Editing a minibinder against a Panacea domain protein

The target is a Panacea domain-containing protein from Paracoccaceae, possibly one domain of it: MIQFRFNPVKAAQAVHQMLVWADGTLDFHTLLKAVYFADREMLNKHARPIFGATYRAMNYGPVPLQVYEMLKAEPYWLSEIGADEYPWVRQGSRVSVIRGDNRNPETDHLARIELELLESALNKSRGMTFDQRTRETHGMDWVQGTQRYDERMAYEDMIAPDHPLREELIEDLEAMGPRIVL

The starting binder has 73 residues and three helices: MENPFIEESLERYKALVDAYEREAAGEAEEFDDGLLDDLDEVADDLRKQFAKAYPDPMLIGAGFDLLFDLANQ

Co-folded model of the target and the binder:
Amino acid sequence: MIQFRFNPVKAAQAVHQMLVWADGTLDFHTLLKAVYFADREMLNKHARPIFGATYRAMNYGPVPLQVYEMLKAEPYWLSEIGADEYPWVRQGSRVSVIRGDNRNPETDHLARIELELLESALNKSRGMTFDQRTRETHGMDWVQGTQRYDERMAYEDMIAPDHPLREELIEDLEAMGPRIVL
Amino acid sequence: MENPFIEESLERYKALVDAYEREAAGEAEEFDDGLLDDLDEVADDLRKQFAKAYPDPMLIGAGFDLLFDLANQ
């Protein structure tokens, strides 16, 4: 089974940047699916995910669990990112950037290609309704996840079945995944 | 397909999706921190009821998409 070490600083920077791109506010579902779209594309095109999150096959589509915890403002992640507070506040199913008018997100832990994929994925996700995002993300990786114990999605299932280097990529990531610095 | 529990659960699911969309749009009068978890619970109950009626796993995805269609019109 492919496993990665989750990078919470990258995840927090990505959420903050996506909020800024969205003019300050996003709902959870739009944001979580944008993360999934970007991660899937990164994996297939560049042989690694962006964050190394654990995905669960929730009924409304794949959920990167650690990112979901951060959106819910779970205090556990604050020590991991070296912060006293998140750069956003939660209100129900929405997160909004804390207004300090010059709050440009730090993105020094995100590569240029990762930012490009996140922006493209966010624009795609924002163009959908809740139901459209849900249906769009009920692919085979999600279906396989719903049948596993604890509903965990496998990264190998997120790799396209016709990926030209599929077997080699799976072997490489199974061997190196926990040691890759994302 | 005429199960009163399924119909009641579909109505609840639709109401939760409507509430979610109002929250997402900033049009809600009260915000509910548990809304997505409630949506997942109701959807899970519907999927379990569908699995009892249609035990073939290949049909569960199609049945779930049908439930989404009915919940949205």
């Amino acid at each position: 089974m492919i496993q990665f070490r989750f990078n919470p600083v990258k995840a927090a920077q990505a959420v903050h940047q996506m909020l800024v791109w969205a003019d300050g506010t996003l709902d959870f579902h739009t944001l979580l699916k944008a993360v999934y779209f970007a991660d899937r594309e990164m994996l297939n095109k560049h042989a690694r995910p962006i964050f190394g999150a654990t995905y669960r096959a929730m009924n409304y589509g794949p959920v990167p669990l650690q990112v979901y915890e951060m959106l819910k403002a779970e205090p556990y992640w604050l020590s991991e990112i070296g912060a006293d507070e998140y750069p956003w506040v939660r209100q129900g199913s929405r997160v909004s950037v804390i207004r300090g008018d010059n709050r440009n997100p730090e993105t020094d832990h995100l590569a240029r290609i990762e930012l490009e994929l996140l922006e493209s994925a966010l624009n795609k996700s924002r163009g959908m309704t809740f139901d459209q995002r849900t249906r769009e993300t009920h692919g085979m990786d999600w279906v396989q996840g719903t049948q596993r114990y604890d509903e965990r999605m496998a990264y190998e299932d997120m790799i396209a079945p016709d990926h030209p280097l599929r077997e080699e990529l799976i072997e490489d990531l199974e061997a190196m995944g926990p040691r890759i610095v994302l | 397909m005429e199960n009163p529990f399924i119909e009641e659960s579909l109505e609840r699911y639709k109401a939760l999706v409507d509430a979610y969309e109002r929250e997402a749009a900033g049009e809600a009068e009260e915000f509910d921190d548990g809304l997505l978890d409630d949506l997942d619970e109701v959807a899970d109950d519907l999927r379990k009821q569908f699995a009892k009626a249609y035990p073939d796993p290949m049909l569960i995805g199609a049945g779930f998409d049908l439930l989404f269609d009915l919940a949205n019109q």

The target's site offers aromatic surfaces at Phe28, Tyr60, Phe130 and Trp142, polar groups at Asn59 and Ser93, and charges at Arg90, Asp131, Arg135 and Glu151. Every structure and outcome here is computed, not measured in an assay. Each step edits the binder and is compared with the reference, the best design so far.

The first step puts tryptophan in place of Gly26, histidine in place of Phe31 and glutamine in place of Asp37. It scores far below the starting design, with no reliable pose. Previously, Phe31 in the binder's loop lay against target Gln91 and Gly92, and Asp37 hydrogen-bonded to target Tyr68. Losing these contacts may matter, as may stiffening the loop at Gly26.

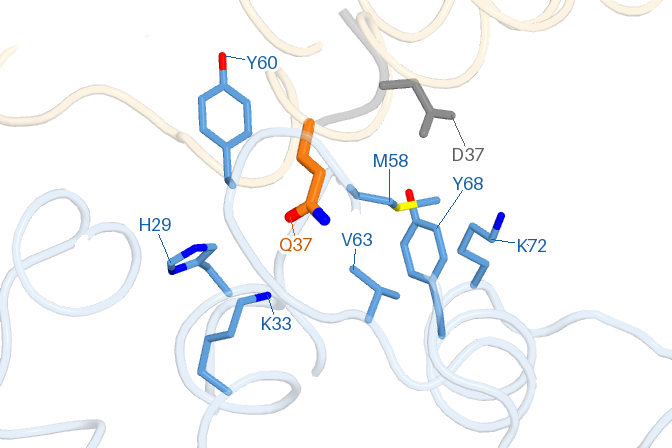
Glutamine in place of Asp37 near target Tyr60 and Tyr68, with the old side chain gray, the new one orange and target residues blue. Each close-up shows one of several predicted models, with close polar atoms joined by dashes; a bond that most other predictions lack is treated as absent in the text.

With serine in place of Arg47 and aspartate in place of Asn72, predicted binding is essentially unchanged. Serine gives up helix 2's salt bridge to target Glu151. On helix 3, Asp72 trades a hydrogen bond to target Asp131 for a like-charge encounter, but pairs with target Arg135. Gains and losses may cancel, and the reference stays.

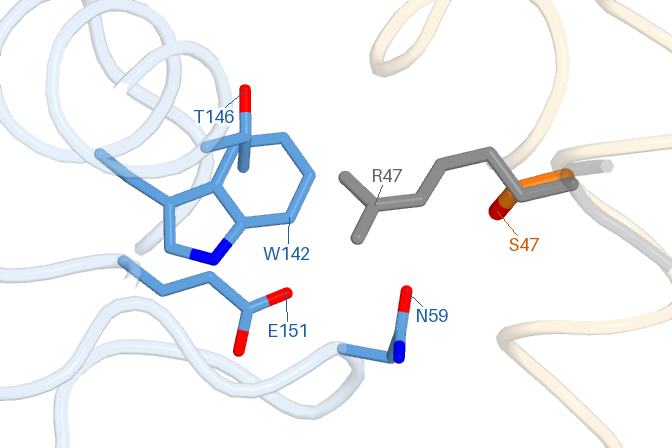
Serine in place of Arg47, with target Asn59, Thr146 and Glu151.

Next come leucine in place of Tyr20, methionine in place of Glu21 and alanine in place of Leu36. Predicted binding is sharply reduced, and no dependable pose emerges. On helix 1, Tyr20 had packed against target His29 and Phe130 while hydrogen-bonding to target Asp27, a double role leucine cannot fill. Glu21's bond to the target backbone and Leu36's packing are also at stake, so the cause may be shared.

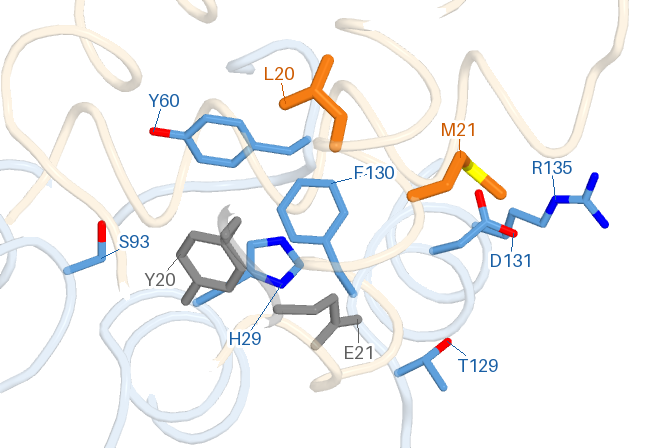
Leucine in place of Tyr20 and methionine in place of Glu21, laid onto the earlier pose near target His29 and Phe130.

Glutamate in place of Leu36, glycine in place of Ala43 and tyrosine in place of Phe64 score far above the reference. On helix 2, Glu36 keeps leucine's contact with target Phe28 and adds a hydrogen bond to target Ser93. The backbone of Gly43 bonds to target Tyr60, perhaps because dropping a methyl group allows a closer approach. On helix 3, Tyr64 keeps the ring packing, reaches target Trp142 and gains hydrogen bonds to target Asn59. No edit can be credited alone, and all three enter the new reference.

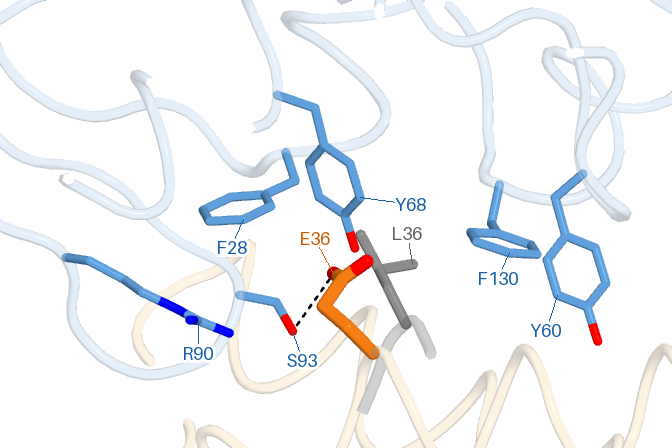
Glutamate in place of Leu36, with target Phe28, Arg90 and Ser93.

Isoleucine in place of Tyr13, with serine in place of Asp33, greatly reduces predicted binding and leaves the pose uncertain. Tyr13 on helix 1 had rested on target Tyr60 and bonded to target Asp131, while the loop's Asp33 engaged target Arg90 and Gly92. The missing ring or the missing charge could be responsible.

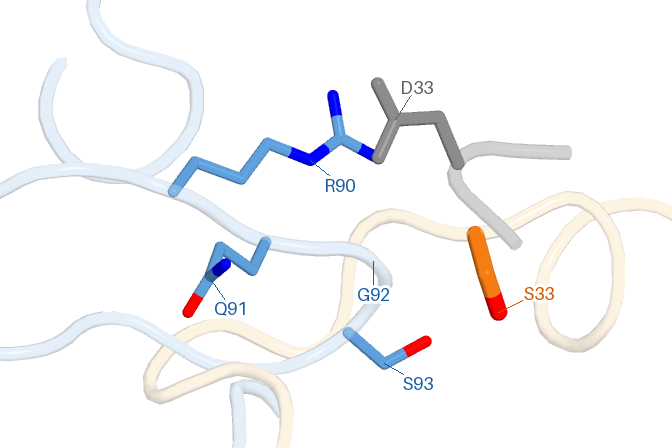
Serine in place of Asp33, laid onto the earlier pose beside target Arg90 and Gly92.

The next step, valine in place of Phe68 and alanine in place of Asp69, scores below the reference. Phenylalanine spanned target Asp131, Thr134 and Arg135, whereas the smaller valine reaches only the first. Alanine cannot keep the salt bridge to target Arg135, and the binder's Asp65 loses its bridge too, which probably loosens helix 3.

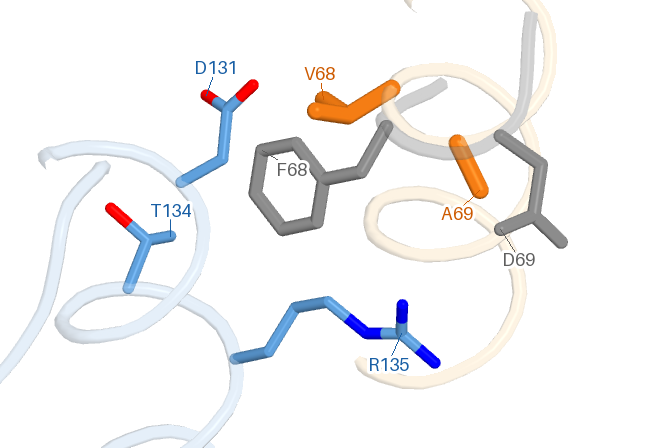
Valine in place of Phe68 and alanine in place of Asp69, with target Asp131, Thr134 and Arg135.

Serine in place of Ala24 and arginine in place of Leu39 leave predicted binding much reduced. The contacts hardly explain it: Ser24 still touches target Asp27, and Arg39 on helix 2 still lies against target Tyr60 and Phe130. One possibility is the cost of burying a charge where leucine supplied a nonpolar surface.

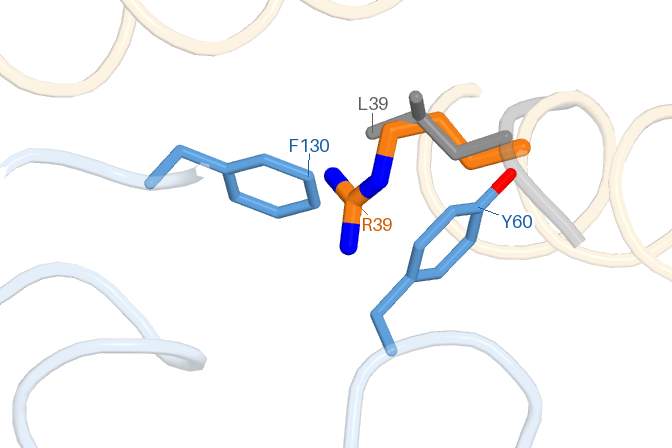
Arginine in place of Leu39, with target Tyr60 and Phe130.

Histidine in place of Pro57 and glutamate in place of Phe68 score well below the reference. Pro57 only grazed target Gln147, and histidine finds no stable partner. Glu68 merely brushes target Arg135, forming no salt bridge to offset the lost ring packing. As with valine, this suggests that the position benefits from a broad nonpolar side chain.

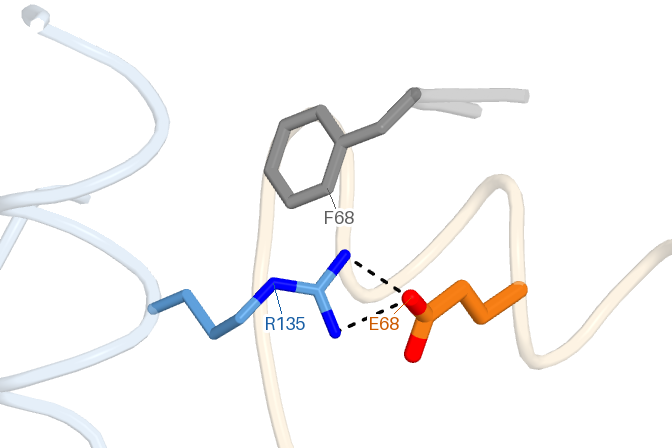
Glutamate in place of Phe68 near target Arg135, with the old binder laid onto the new pose.

With threonine in place of Ile60 and glutamate in place of Asp65, predicted binding is heavily reduced. Ile60 on helix 3 had nestled against target Trp142, Val143 and Thr146, and Asp65 had paired with target Arg135. Neither replacement holds a contact. Threonine may be too small and polar for that patch, and keeping the charge at 65 does not preserve the bridge here.

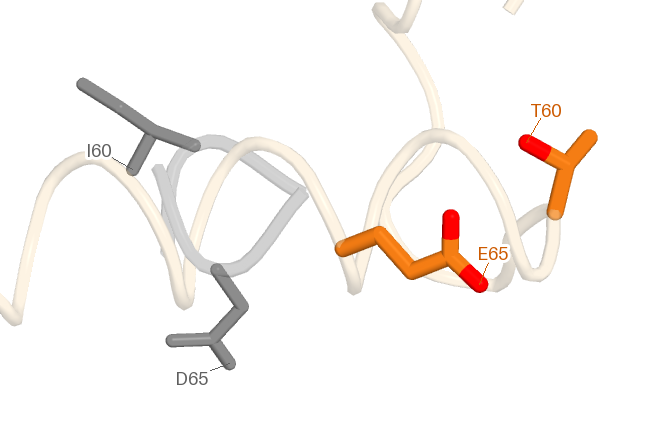
Threonine in place of Ile60 and glutamate in place of Asp65, with the old binder laid onto the new pose and no target residue close enough to draw.

On helix 1, alanine in place of Val17 and proline in place of Glu23 score far below the reference. Alanine only skims target Phe130, where valine packed. Proline loses the hydrogen bonds to target Ser93 and Arg94 and may distort the helix, which could explain why the binder's Phe31 also loses its packing.

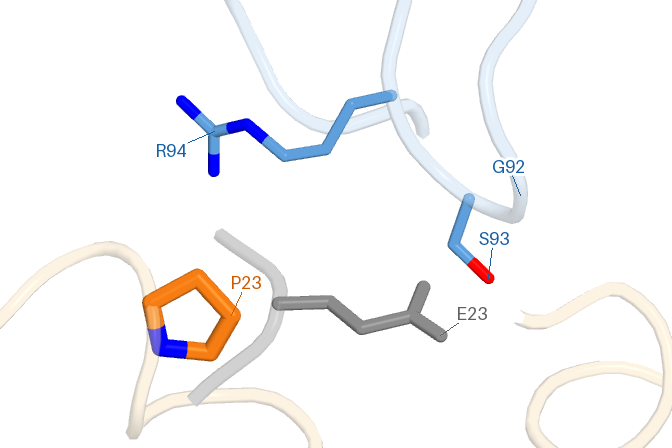
Proline in place of Glu23, with target Gly92, Ser93 and Arg94.

Glutamate in place of Asp33 and aspartate in place of Tyr64 bring a large reduction in predicted binding, with no trustworthy pose. Aspartate has no ring to lay against target His138 and Trp142, a plausible cause. The longer acid at 33 may also fit poorly beside target Arg90 and Gly92.

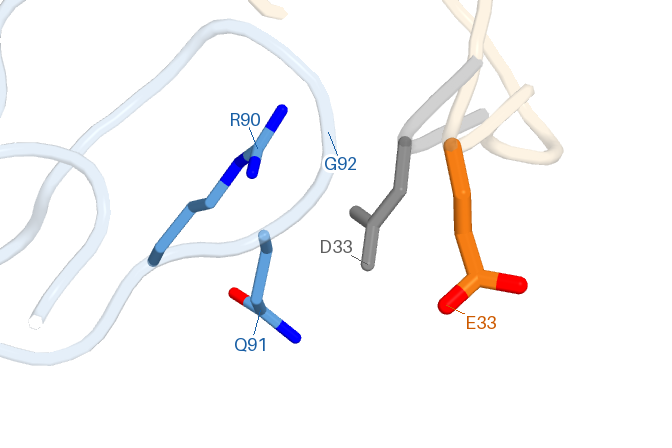
Glutamate in place of Asp33, laid onto the earlier pose near target Arg90 and Gly92.

A variant with threonine in place of Asp33 and histidine in place of Leu39 scores far lower than the reference. Thr33 bonds to target Ser93 instead of Arg90 and Gly92, while His39 loses leucine's hold on target Tyr60 and Phe130. Together with the arginine variant, this hints that polar side chains suit position 39 poorly.

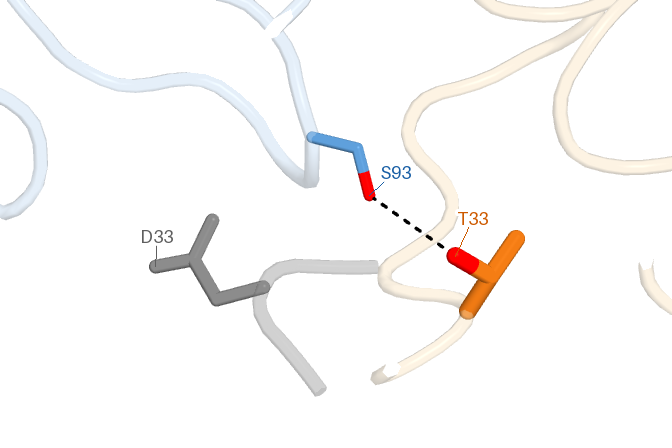
Threonine in place of Asp33 near target Ser93, with the old binder laid onto the new pose.

Phenylalanine in place of Tyr64 and tyrosine in place of Asp65 reduce predicted binding. Without the hydroxyl, residue 64 loses its hydrogen bonds to target Asn59, and its packing on target His138 and Trp142 goes too. Tyr65 leans on target Arg135 but cannot form a salt bridge. Either loss could account for the result.

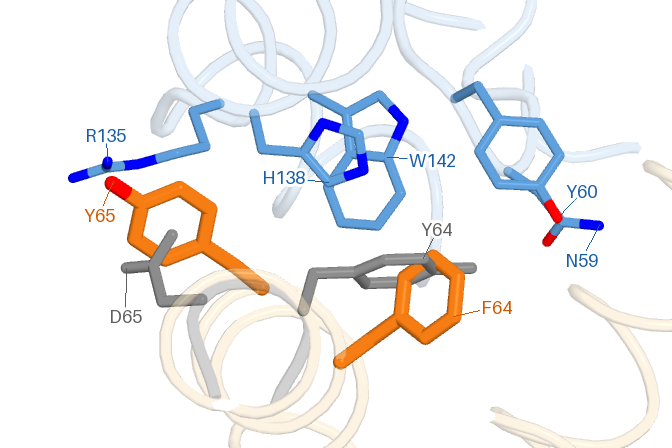
Phenylalanine in place of Tyr64 and tyrosine in place of Asp65, with target Asn59, Arg135, His138 and Trp142.

Arginine in place of Asp32 and isoleucine in place of Leu67 improve predicted binding. Their own contacts do not explain why: loop residue 32 only grazes target Gly92, and residue 67 on helix 3 has no lasting partner, before or after. The effect may be indirect, as the binder's Glu36 gains a salt bridge to target Arg90 while its Asp33 loses hydrogen bonds. Both edits join the reference.

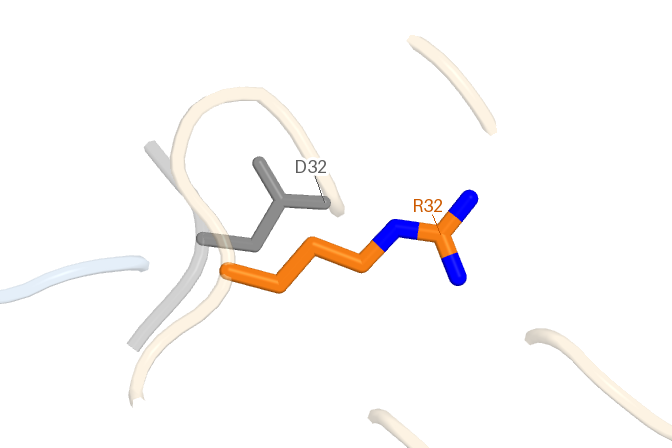
Arginine in place of Asp32, with no target residue close enough to draw.

Phenylalanine in place of Asp33, aspartate in place of Glu36 and leucine in place of Ile60 score far below this reference. Residue 33 goes from slight contact to none. The shorter Asp36 keeps the bridge to target Arg90 and bonds to target Tyr68 but leaves target Phe28, while Leu60 no longer touches target Val143. Several small losses of fit may add up.

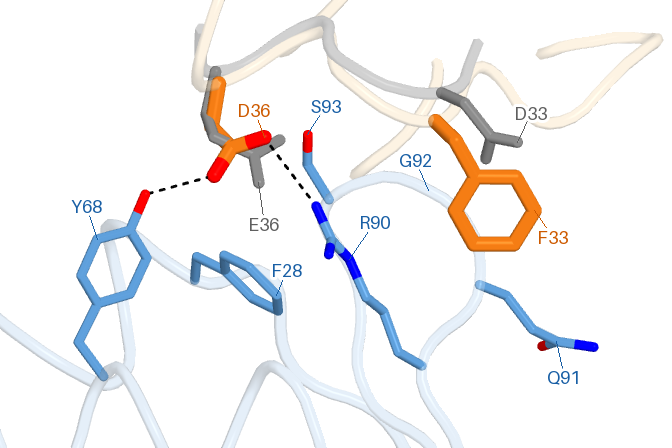
Aspartate in place of Glu36 and phenylalanine in place of Asp33, with target Phe28, Tyr68 and Arg90.

With phenylalanine in place of Tyr13 and glutamate in place of Asp40, predicted binding is improved. Phe13 stays on target Tyr60 without the hydrogen bond to target Asp131, suggesting that the hydroxyl is dispensable. On helix 2, the longer Glu40 keeps its bonds to target Asn59, adds one to that residue's backbone and packs along target Met58, Asn59 and Tyr60. The pair is carried into the reference.

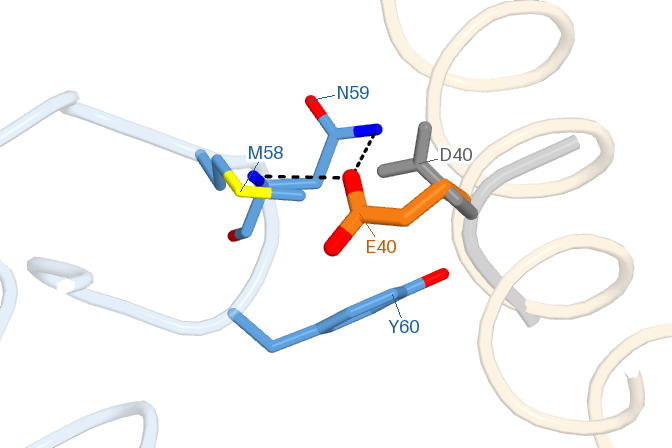
Glutamate in place of Asp40, with target Met58, Asn59 and Tyr60.

Tyrosine in place of the binder's Met58 and glutamine in place of Asp65 strongly reduce predicted binding. On helix 3, the flexible methionine touched target Met140 and Val143, but the rigid ring reaches only the former. Gln65 hydrogen-bonds to target Arg135, probably a weaker link than the salt bridge it replaces.

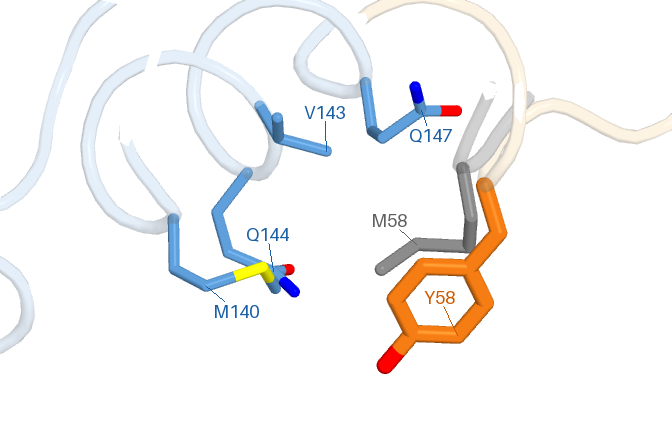
Tyrosine in place of the binder's Met58, with target Met140 and Val143.

Threonine in place of Phe31 and histidine in place of Gly61 score far below the reference. Threonine seems too small to reproduce the loop's packing on target Gln91 and Arg94. His61 adds bulk near target His138 and Trp142 without firm contact, and may push helix 3 away, since the binder's Met58 and Ile60 both lose target Val143.

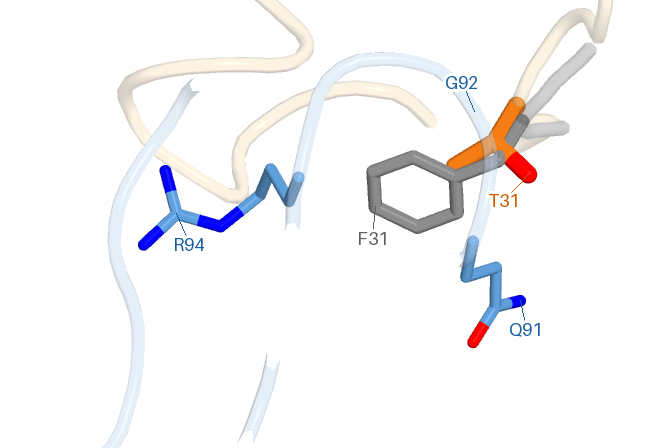
Threonine in place of Phe31, with target Gln91, Gly92 and Arg94.

The best design overall carries Phe13, Arg32, Glu36, Glu40, Gly43, Tyr64 and Ile67. It scores far above the start and has a confidently predicted interface: MENPFIEESLERFKALVDAYEREAAGEAEEFRDGLEDDLEEVGDDLRKQFAKAYPDPMLIGAGYDLIFDLANQ

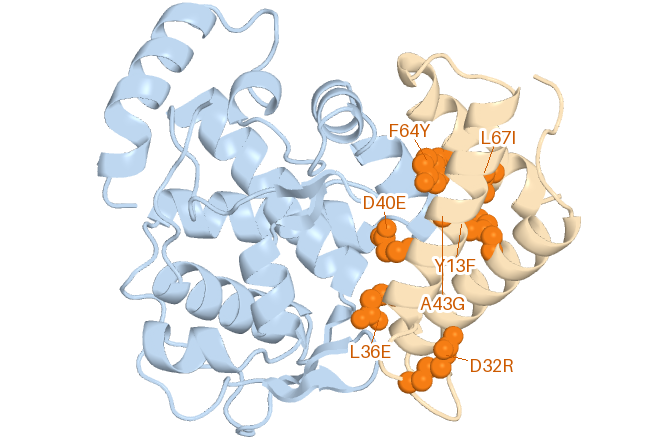
The final complex, with the target pale blue, the binder pale orange and side chains that differ from the start as orange spheres.

Because the edits came in groups, the lessons for single positions are inferences. The predictions favor a nonpolar core from the binder's Phe13, Val17 and Leu39 against target Tyr60 and Phe130, with binder Tyr20 both packing and hydrogen-bonding nearby. They favor Met58 and Ile60 on the binder for the patch around target Val143, and rings at binder positions 31 and 68. Target Asn59 appears best served by the binder's Glu40 and Tyr64, with a small residue at binder position 43. Acids suit the target's arginines: binder Asp33 and Glu36 for Arg90, and binder Asp65 and Asp69 for Arg135.

The predictions argue against polar or charged side chains at binder position 39, shrinking the interface rings, proline in helix 1 and bulk at binder position 61. Even swaps between aspartate and glutamate deserve care, since reach appears to matter here alongside charge.